Shaping a nanobody against a minor capsid protein

A phenylalanine set among arginines on a helix marks this site on a minor capsid protein from Coriobacteriia, and a loop rich in acidic residues lies nearby. The sequence shown may be just one domain of the protein.

Target: MSQPKITVDLKAIEAAYSPAALRKRQAAFAQRVGFDMRKHVPEDEGTLRDSMDVASDYENGQIIWDTPYAKRVYNADNVRTVKNVNAAPQWGEVAKAEKVDSWRTMAGKLCGIDGAGSMTIGEAE

Starting nanobody: QVQLVESGGGLVQAEGSLRLSCLVSGDLFSMFSVGWYRQAPGKQREFVARIYFDGETEYADSVRGRFTISKDNSKKTLYLQMGSLQPEDTAVYYCRLKAVPDYWGQGTQVTVSS

Here is the predicted structure of the unmutated complex.
Amino acid sequence: MSQPKITVDLKAIEAAYSPAALRKRQAAFAQRVGFDMRKHVPEDEGTLRDSMDVASDYENGQIIWDTPYAKRVYNADNVRTVKNVNAAPQWGEVAKAEKVDSWRTMAGKLCGIDGAGSMTIGEAE
Amino acid sequence: QVQLVESGGGLVQAEGSLRLSCLVSGDLFSMFSVGWYRQAPGKQREFVARIYFDGETEYADSVRGRFTISKDNSKKTLYLQMGSLQPEDTAVYYCRLKAVPDYWGQGTQVTVSS
């Protein structure tokens, strides 16, 4: 059973940075994007929300929620909103719809115009 | 080598205020999220507040509205302004740089007397 995995990517700046420097920027960016996505994660027992920081591979731009039920909740028709009124299924897509323009601006700020070309935000395959 | 050094802890009366500081060496400060955690005697370490590279902040429900996290990238210093302090806020407060790997400070004691 695959867990929900969302990949964010700063590929457009590859030529401007060494692989190590890119990985650090990827990690910072993925953590920040993950925070926006986490605002929509159901907060029933907290284990699902807490799994993001443990399961994610931020250096490779991967934001992952890893519990036995994460895939089912992500793909459900609806979720409980008692403890989190902003909770929604497909929380990665919900956050993207709300925030993609701000994420693009953040990527530019993180990568610097002098050292980078245009920046692109991708999503998990 | 990254080092985090907390300061500003101490003894304060209930309803009082304190400002904690955390000086972070190295180049990672402005890029990664930095935050505060605390541990009271006999309890697990718990999240208090975090600030991201773009200035967005996150707070534990128990401190929202009373504590303010901020940072100064030029000084590589993280701050926690703590107001309306209660005895339940008594703990060792730790600074954390959430990088790969994570870095932690040694902690600073905050004691709130009634």

Numbering runs sequentially along each chain, not by an antibody scheme. Structures and binding changes alike come from computation, not laboratory measurement.

At the start, the nanobody's CDR1 loop lies by target Lys24 and Arg25, CDR2 meets Arg32 and Phe35, and CDR3 reaches Asp53 and Glu59. Each design changes the nanobody and is compared with the reference, the best design so far.

1. What does V100D, an acid in CDR3, do? Prediction: the modelled interface improves, and this becomes the reference. Binder Val100 rested against target Glu59, and the aspartate does too, now bringing two negative charges together. That would normally be unfavorable, so the contacts do not explain the gain.

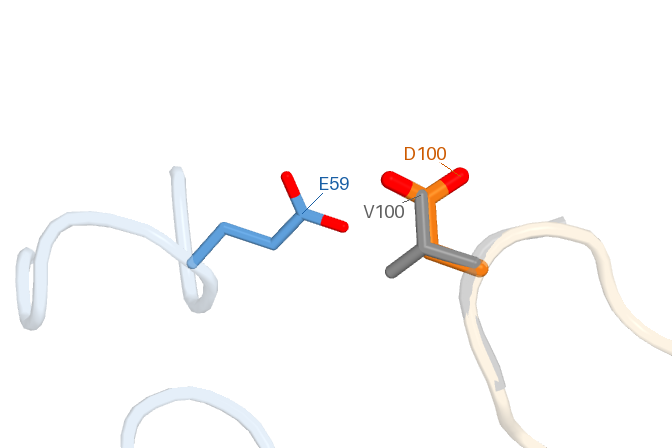
V100D beside target Glu59, with the old side chain gray, the new one orange and target residues blue. These views use one predicted model apiece and draw its polar contacts as dashes; the description keeps to bonds found in a majority of the models.

2. How does F32S/Y52L, replacing aromatics in CDR1 and CDR2, fare? Prediction: it is expected to be a weaker binder. Binder Phe32 lay against target Lys24, Ala27 and Ala28, and binder Tyr52 against Gln31, Arg32 and Phe35. With both rings gone, no reliable binding position emerges, and the loss cannot be assigned to either change.

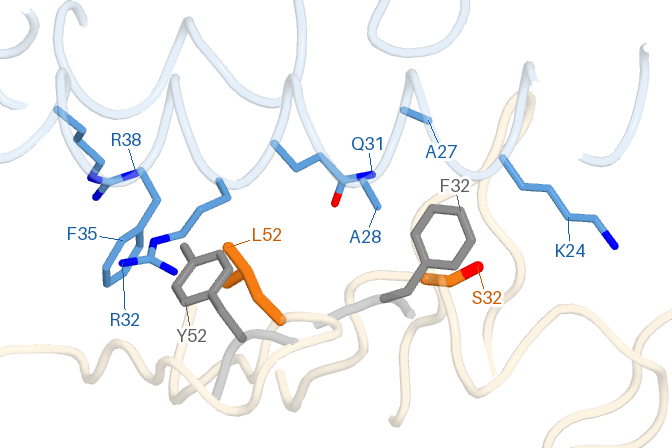
F32S/Y52L with target Lys24, Ala27, Ala28, Gln31, Arg32 and Phe35.

3. What follows from S33H/D100N, a ring in CDR1 and a neutral amide in CDR3? Prediction: the modelled interface deteriorates sharply. Binder Ser33 only grazed target Gln31, while Asp100 sat against target Glu59. The variant cannot be placed with confidence. Histidine may crowd a space suited to serine, but neither change is tested alone.

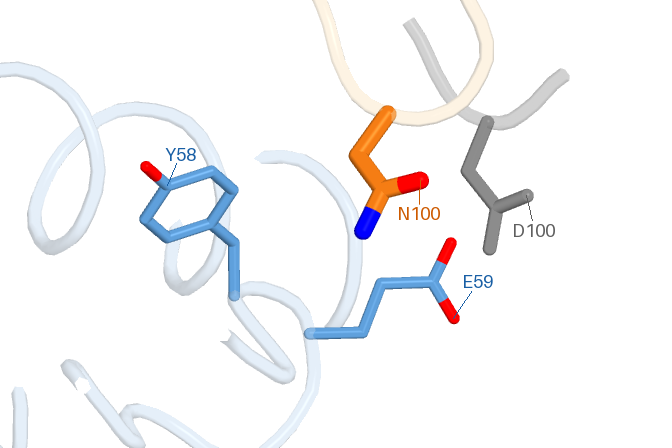
D100N near target Tyr58 and Glu59.

4. Can glutamine stand in for tyrosine in Y52Q? Prediction: a much weaker binder is expected, with no dependable fit. Glutamine is polar but lacks the broad, flat face that binder Tyr52 lays against target Gln31, Arg32 and Phe35, which suggests that the ring matters.

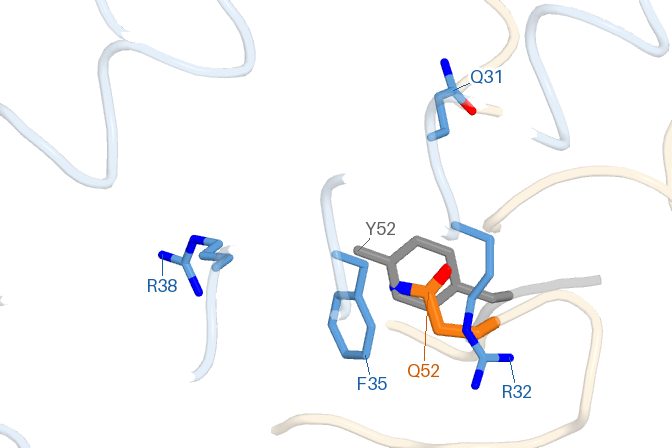
Y52Q among target Gln31, Arg32, Phe35 and Arg38.

5. What about F32T/A99N, placing polar residues in CDR1 and CDR3? Prediction: the modelled interface improves, and both changes enter the reference. Binder Thr32 gives up the phenylalanine's contacts with target Lys24, Ala27 and Ala28, and binder Met31 also leaves Lys24. Asn99 brushes target Lys24 and Glu59, where alanine made no lasting contact. These shifts hardly explain the gain, but they show that the ring at binder position 32 is dispensable here.

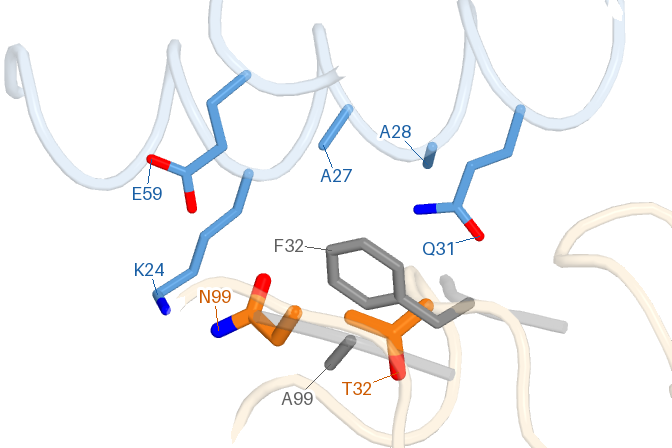
F32T/A99N with target Lys24, Ala27, Ala28, Gln31 and Glu59.

6. How does Y52R, a positive charge in CDR2, compare? Prediction: the modelled interface deteriorates greatly, leaving the placement uncertain. Arginine removes the aromatic ring from target Phe35 and would put a like charge near target Arg32 and Arg38. Either could contribute.

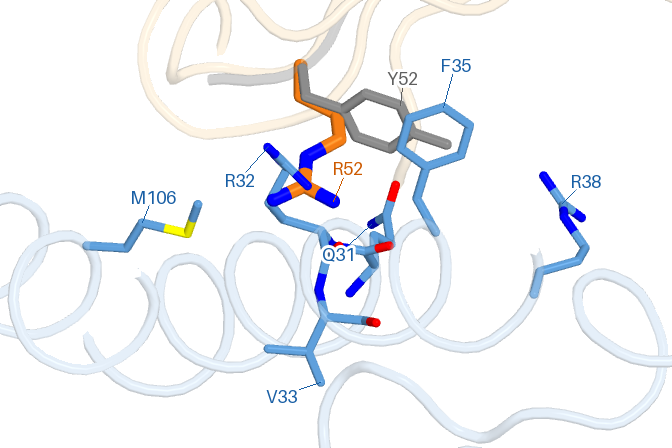
Y52R laid onto the earlier design's pose, near target Gln31, Arg32, Phe35 and Arg38.

7. What happens when E56D/N99G shortens side chains in CDR2 and CDR3? Prediction: the design is expected to bind far more weakly, and no convincing complex forms. Binder Glu56 lay against target Arg32 and Phe35 and made a salt bridge to Arg32. Aspartate may lack the reach, but glycine also removes Asn99's light contacts and adds flexibility, so the cause stays open.

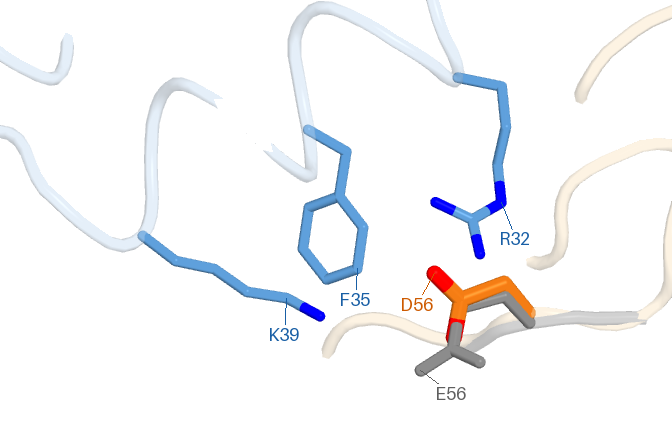
E56D laid onto the earlier design's pose, beside target Arg32, Phe35 and Lys39.

8. What does one added hydroxyl, F53Y in CDR2, do? Prediction: the modelled interface deteriorates severely. Binder Phe53 nestles among target Ala28, Arg32, Met106 and Leu110, a largely nonpolar pocket. The tyrosine variant has no trustworthy placement, perhaps because its hydroxyl finds neither room nor a hydrogen-bond partner there.

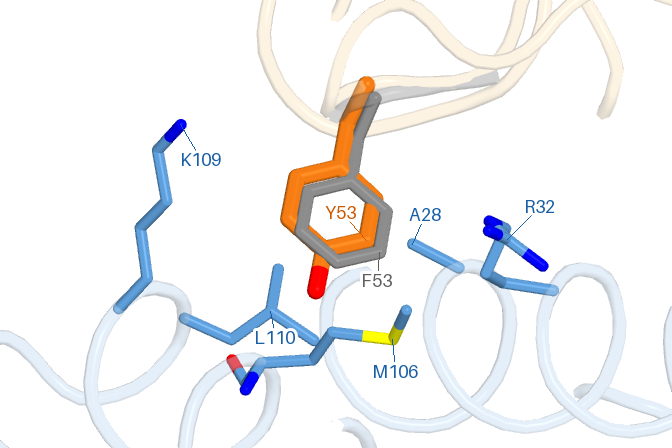
F53Y laid onto the earlier design's pose, among target Ala28, Arg32, Met106, Lys109 and Leu110.

9. And a small nonpolar residue at that position, F53V? Prediction: this is expected to be a much weaker binder, again without a settled fit. Valine is probably too short to reach target Met106 and Leu110 as the ring did. Together with the tyrosine result, this suggests a pocket sensitive to size and shape.

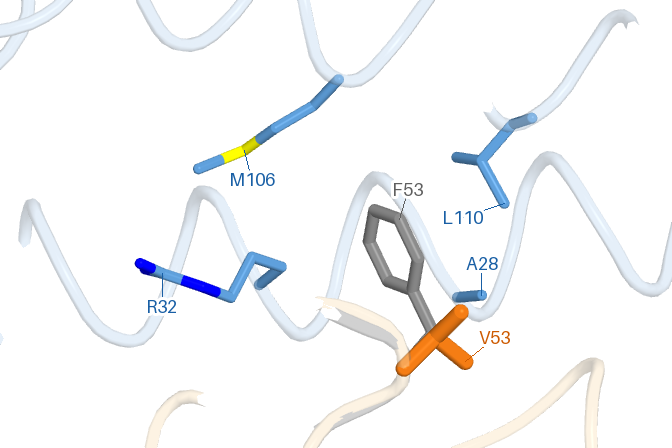
F53V laid onto the earlier design's pose, with target Ala28, Arg32, Met106 and Leu110.

10. What comes of reversing a CDR2 charge with R50E? Prediction: the modelled interface deteriorates markedly, and the nanobody's position becomes unclear. Binder Arg50 sits near the like-charged target Arg38 but also forms a salt bridge with target Asp53. Glutamate could suit the first and repel the second, so the bridge may matter more.

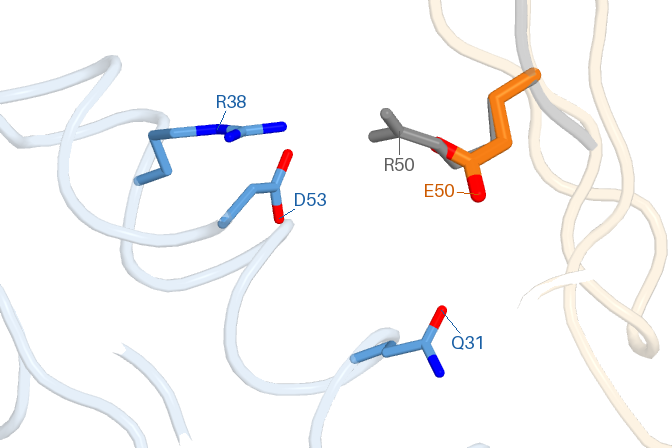
R50E laid onto the earlier design's pose, near target Gln31, Arg38 and Asp53.

11. How does a larger ring system, Y52W, fare? Prediction: a far weaker binder is expected, with no credible arrangement of the complex. Tryptophan is aromatic, but it may be too bulky for the space binder Tyr52 occupies against target Gln31, Arg32 and Phe35.

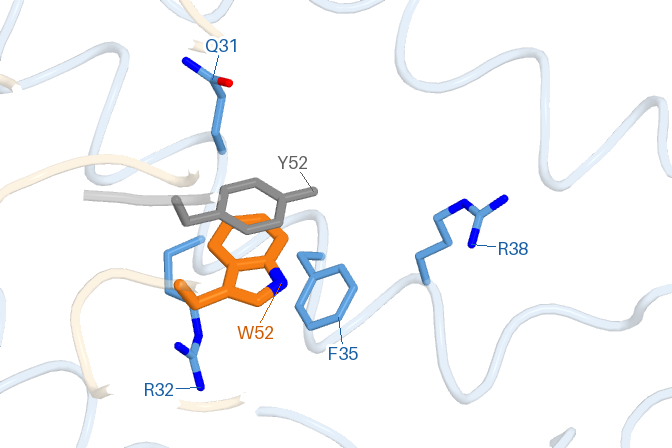
Y52W among target Gln31, Arg32, Phe35 and Arg38.

12. What if an uncharged aromatic replaces arginine, as in R50Y? Prediction: the modelled interface deteriorates steeply and cannot be reliably resolved. Tyrosine would avoid repelling target Arg38 without bringing an acid near target Asp53. Both replacements of binder Arg50 forfeit the salt bridge to Asp53, a plausible shared cause.

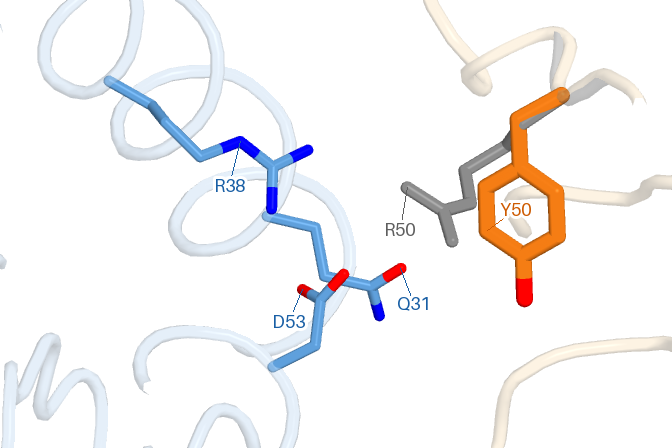
R50Y laid onto the earlier design's pose, near target Gln31, Arg38 and Asp53.

13. What does M31I, exchanging nonpolar residues in CDR1, do? Prediction: it is expected to be a stronger binder and becomes the reference. Binder Met31 only skimmed target Arg25, Ala28 and Leu110, whereas isoleucine settles against Arg25. The branched, less flexible side chain may make one firm contact more readily.

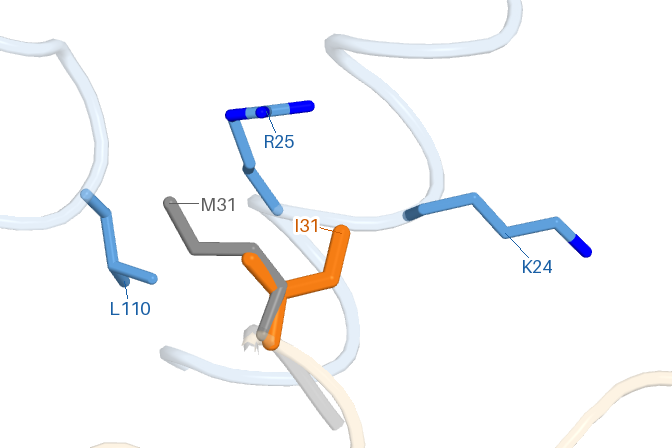
M31I near target Lys24, Arg25 and Leu110.

14. What follows when Y52F/F53Y moves a hydroxyl between neighboring CDR2 rings? Prediction: the modelled interface deteriorates greatly. The original rings covered target Phe35 and the Met106 and Leu110 pocket, but the swapped pair gives no dependable complex. F53Y alone did the same, so it may account for this loss.

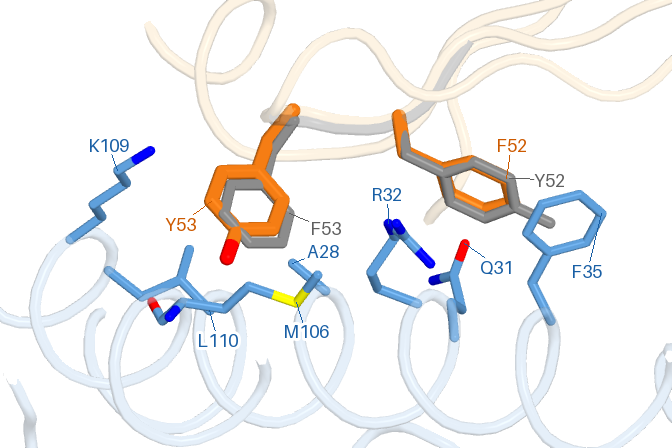
Y52F/F53Y laid onto the earlier design's pose, with target Arg32, Phe35, Met106 and Leu110.

15. How does Y52F fare with a CDR1 amide, in S33N/Y52F? Prediction: the modelled interface is essentially unchanged, and the reference stays. Binder Phe52 keeps tyrosine's contacts with target Gln31, Arg32 and Phe35, so the hydroxyl seems unnecessary in this pairing. Binder Asn33 retains serine's hydrogen bond to Gln31 and touches target Ala28, bonding to its backbone. Binder Ile31 gains contact with target Leu110, and binder Phe53 with target Phe29. However, binder Asn99 loses a hydrogen bond to target Lys24 that the reference has, perhaps offsetting these gains.

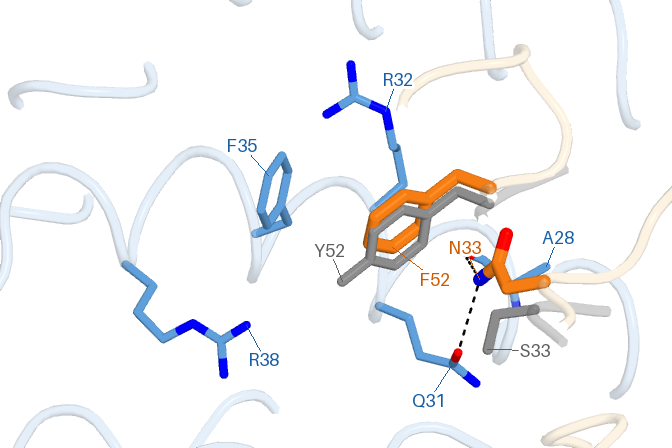
S33N/Y52F with target Ala28, Gln31, Arg32, Phe35 and Arg38.

16. What about Y52H/E58D, a smaller ring and a shorter acid in CDR2? Prediction: a weaker binder is expected. Binder His52 keeps target Arg32 and Phe35 but loses Gln31. Binder Asp58 scarcely reaches Phe35 and lacks glutamate's salt bridge to target Arg38. The binder's Ser33 also loses its hydrogen bond to Gln31, and its Glu56 the bridge to Arg32. In return, binder Arg50 moves from target Arg38 onto Phe35, and binder Arg96 pairs with target Asp53, apparently too little compensation.

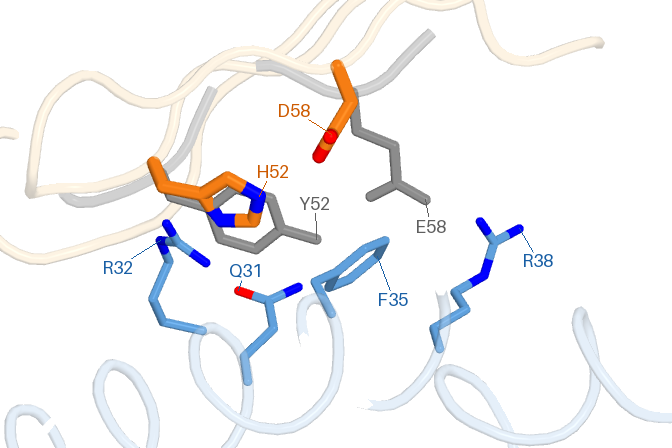
Y52H/E58D among target Gln31, Arg32, Phe35 and Arg38.

17. What does E58Q/D100K, replacing acids in CDR2 and CDR3, do? Prediction: the modelled interface improves, and the pair is carried forward. Binder Gln58 stays against target Phe35 while giving up the bridge to Arg38, and binder Arg50 no longer sits near Arg38. Lys100 replaces repulsion from target Glu59 with a contact there and a salt bridge to target Asp57. That pairing plausibly helps, though it is not tested alone and aspartate also improved on valine here.

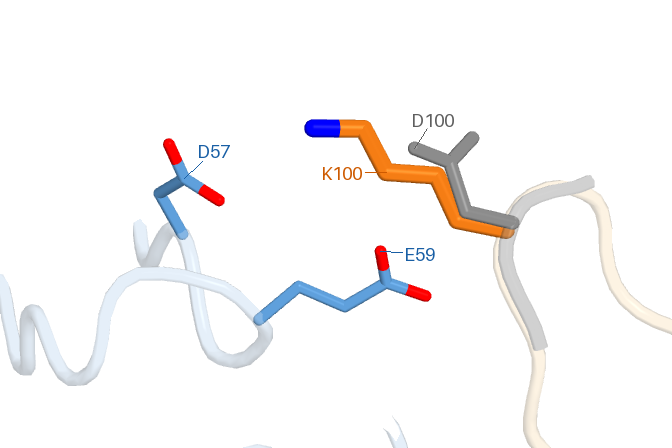
D100K beside target Asp57 and Glu59.

The best design overall is design 17, which differs from the start by M31I/F32T/E58Q/A99N/V100K. It is expected to be a much stronger binder than the starting nanobody, and its interface is modelled with confidence.

Final nanobody: QVQLVESGGGLVQAEGSLRLSCLVSGDLFSITSVGWYRQAPGKQREFVARIYFDGETQYADSVRGRFTISKDNSKKTLYLQMGSLQPEDTAVYYCRLKNKPDYWGQGTQVTVSS

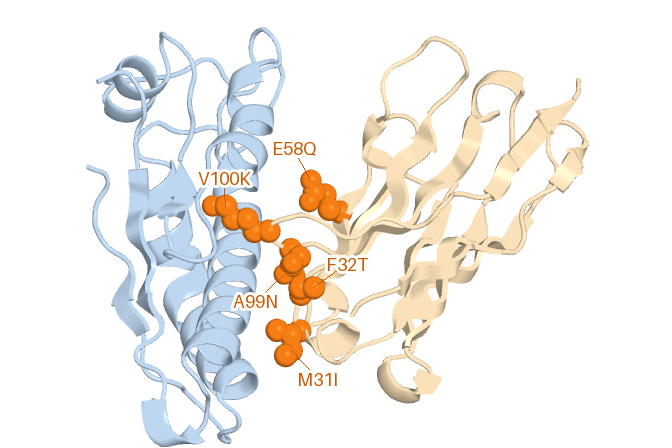
The whole final complex, with the target pale blue, the binder pale orange and side chains that differ from the start as orange spheres.

The predictions favor an interface carried by CDR2. Binder position 52 wants a six-membered aromatic ring against target Gln31, Arg32 and Phe35: tyrosine, or phenylalanine when paired with Asn33. Position 53 wants phenylalanine in the pocket by target Met106 and Leu110, and position 50 an arginine reaching target Asp53. The favored design also keeps binder Asp54 and Glu56 paired with target Arg32, and a long side chain at binder position 58 against Phe35, charged or not.

Around this core, the predictions favor binder Ile31 against target Arg25 and a small hydrogen-bonding residue at binder position 33 facing target Gln31. With less certainty, since they arrived in pairs, they favor binder Asn99 by target Lys24 and binder Lys100 by the acidic Asp57 and Glu59 loop. They argue against glutamine, arginine or tryptophan at binder position 52, tyrosine or valine at 53, and giving up Arg50 to relieve its apparent repulsion from the target.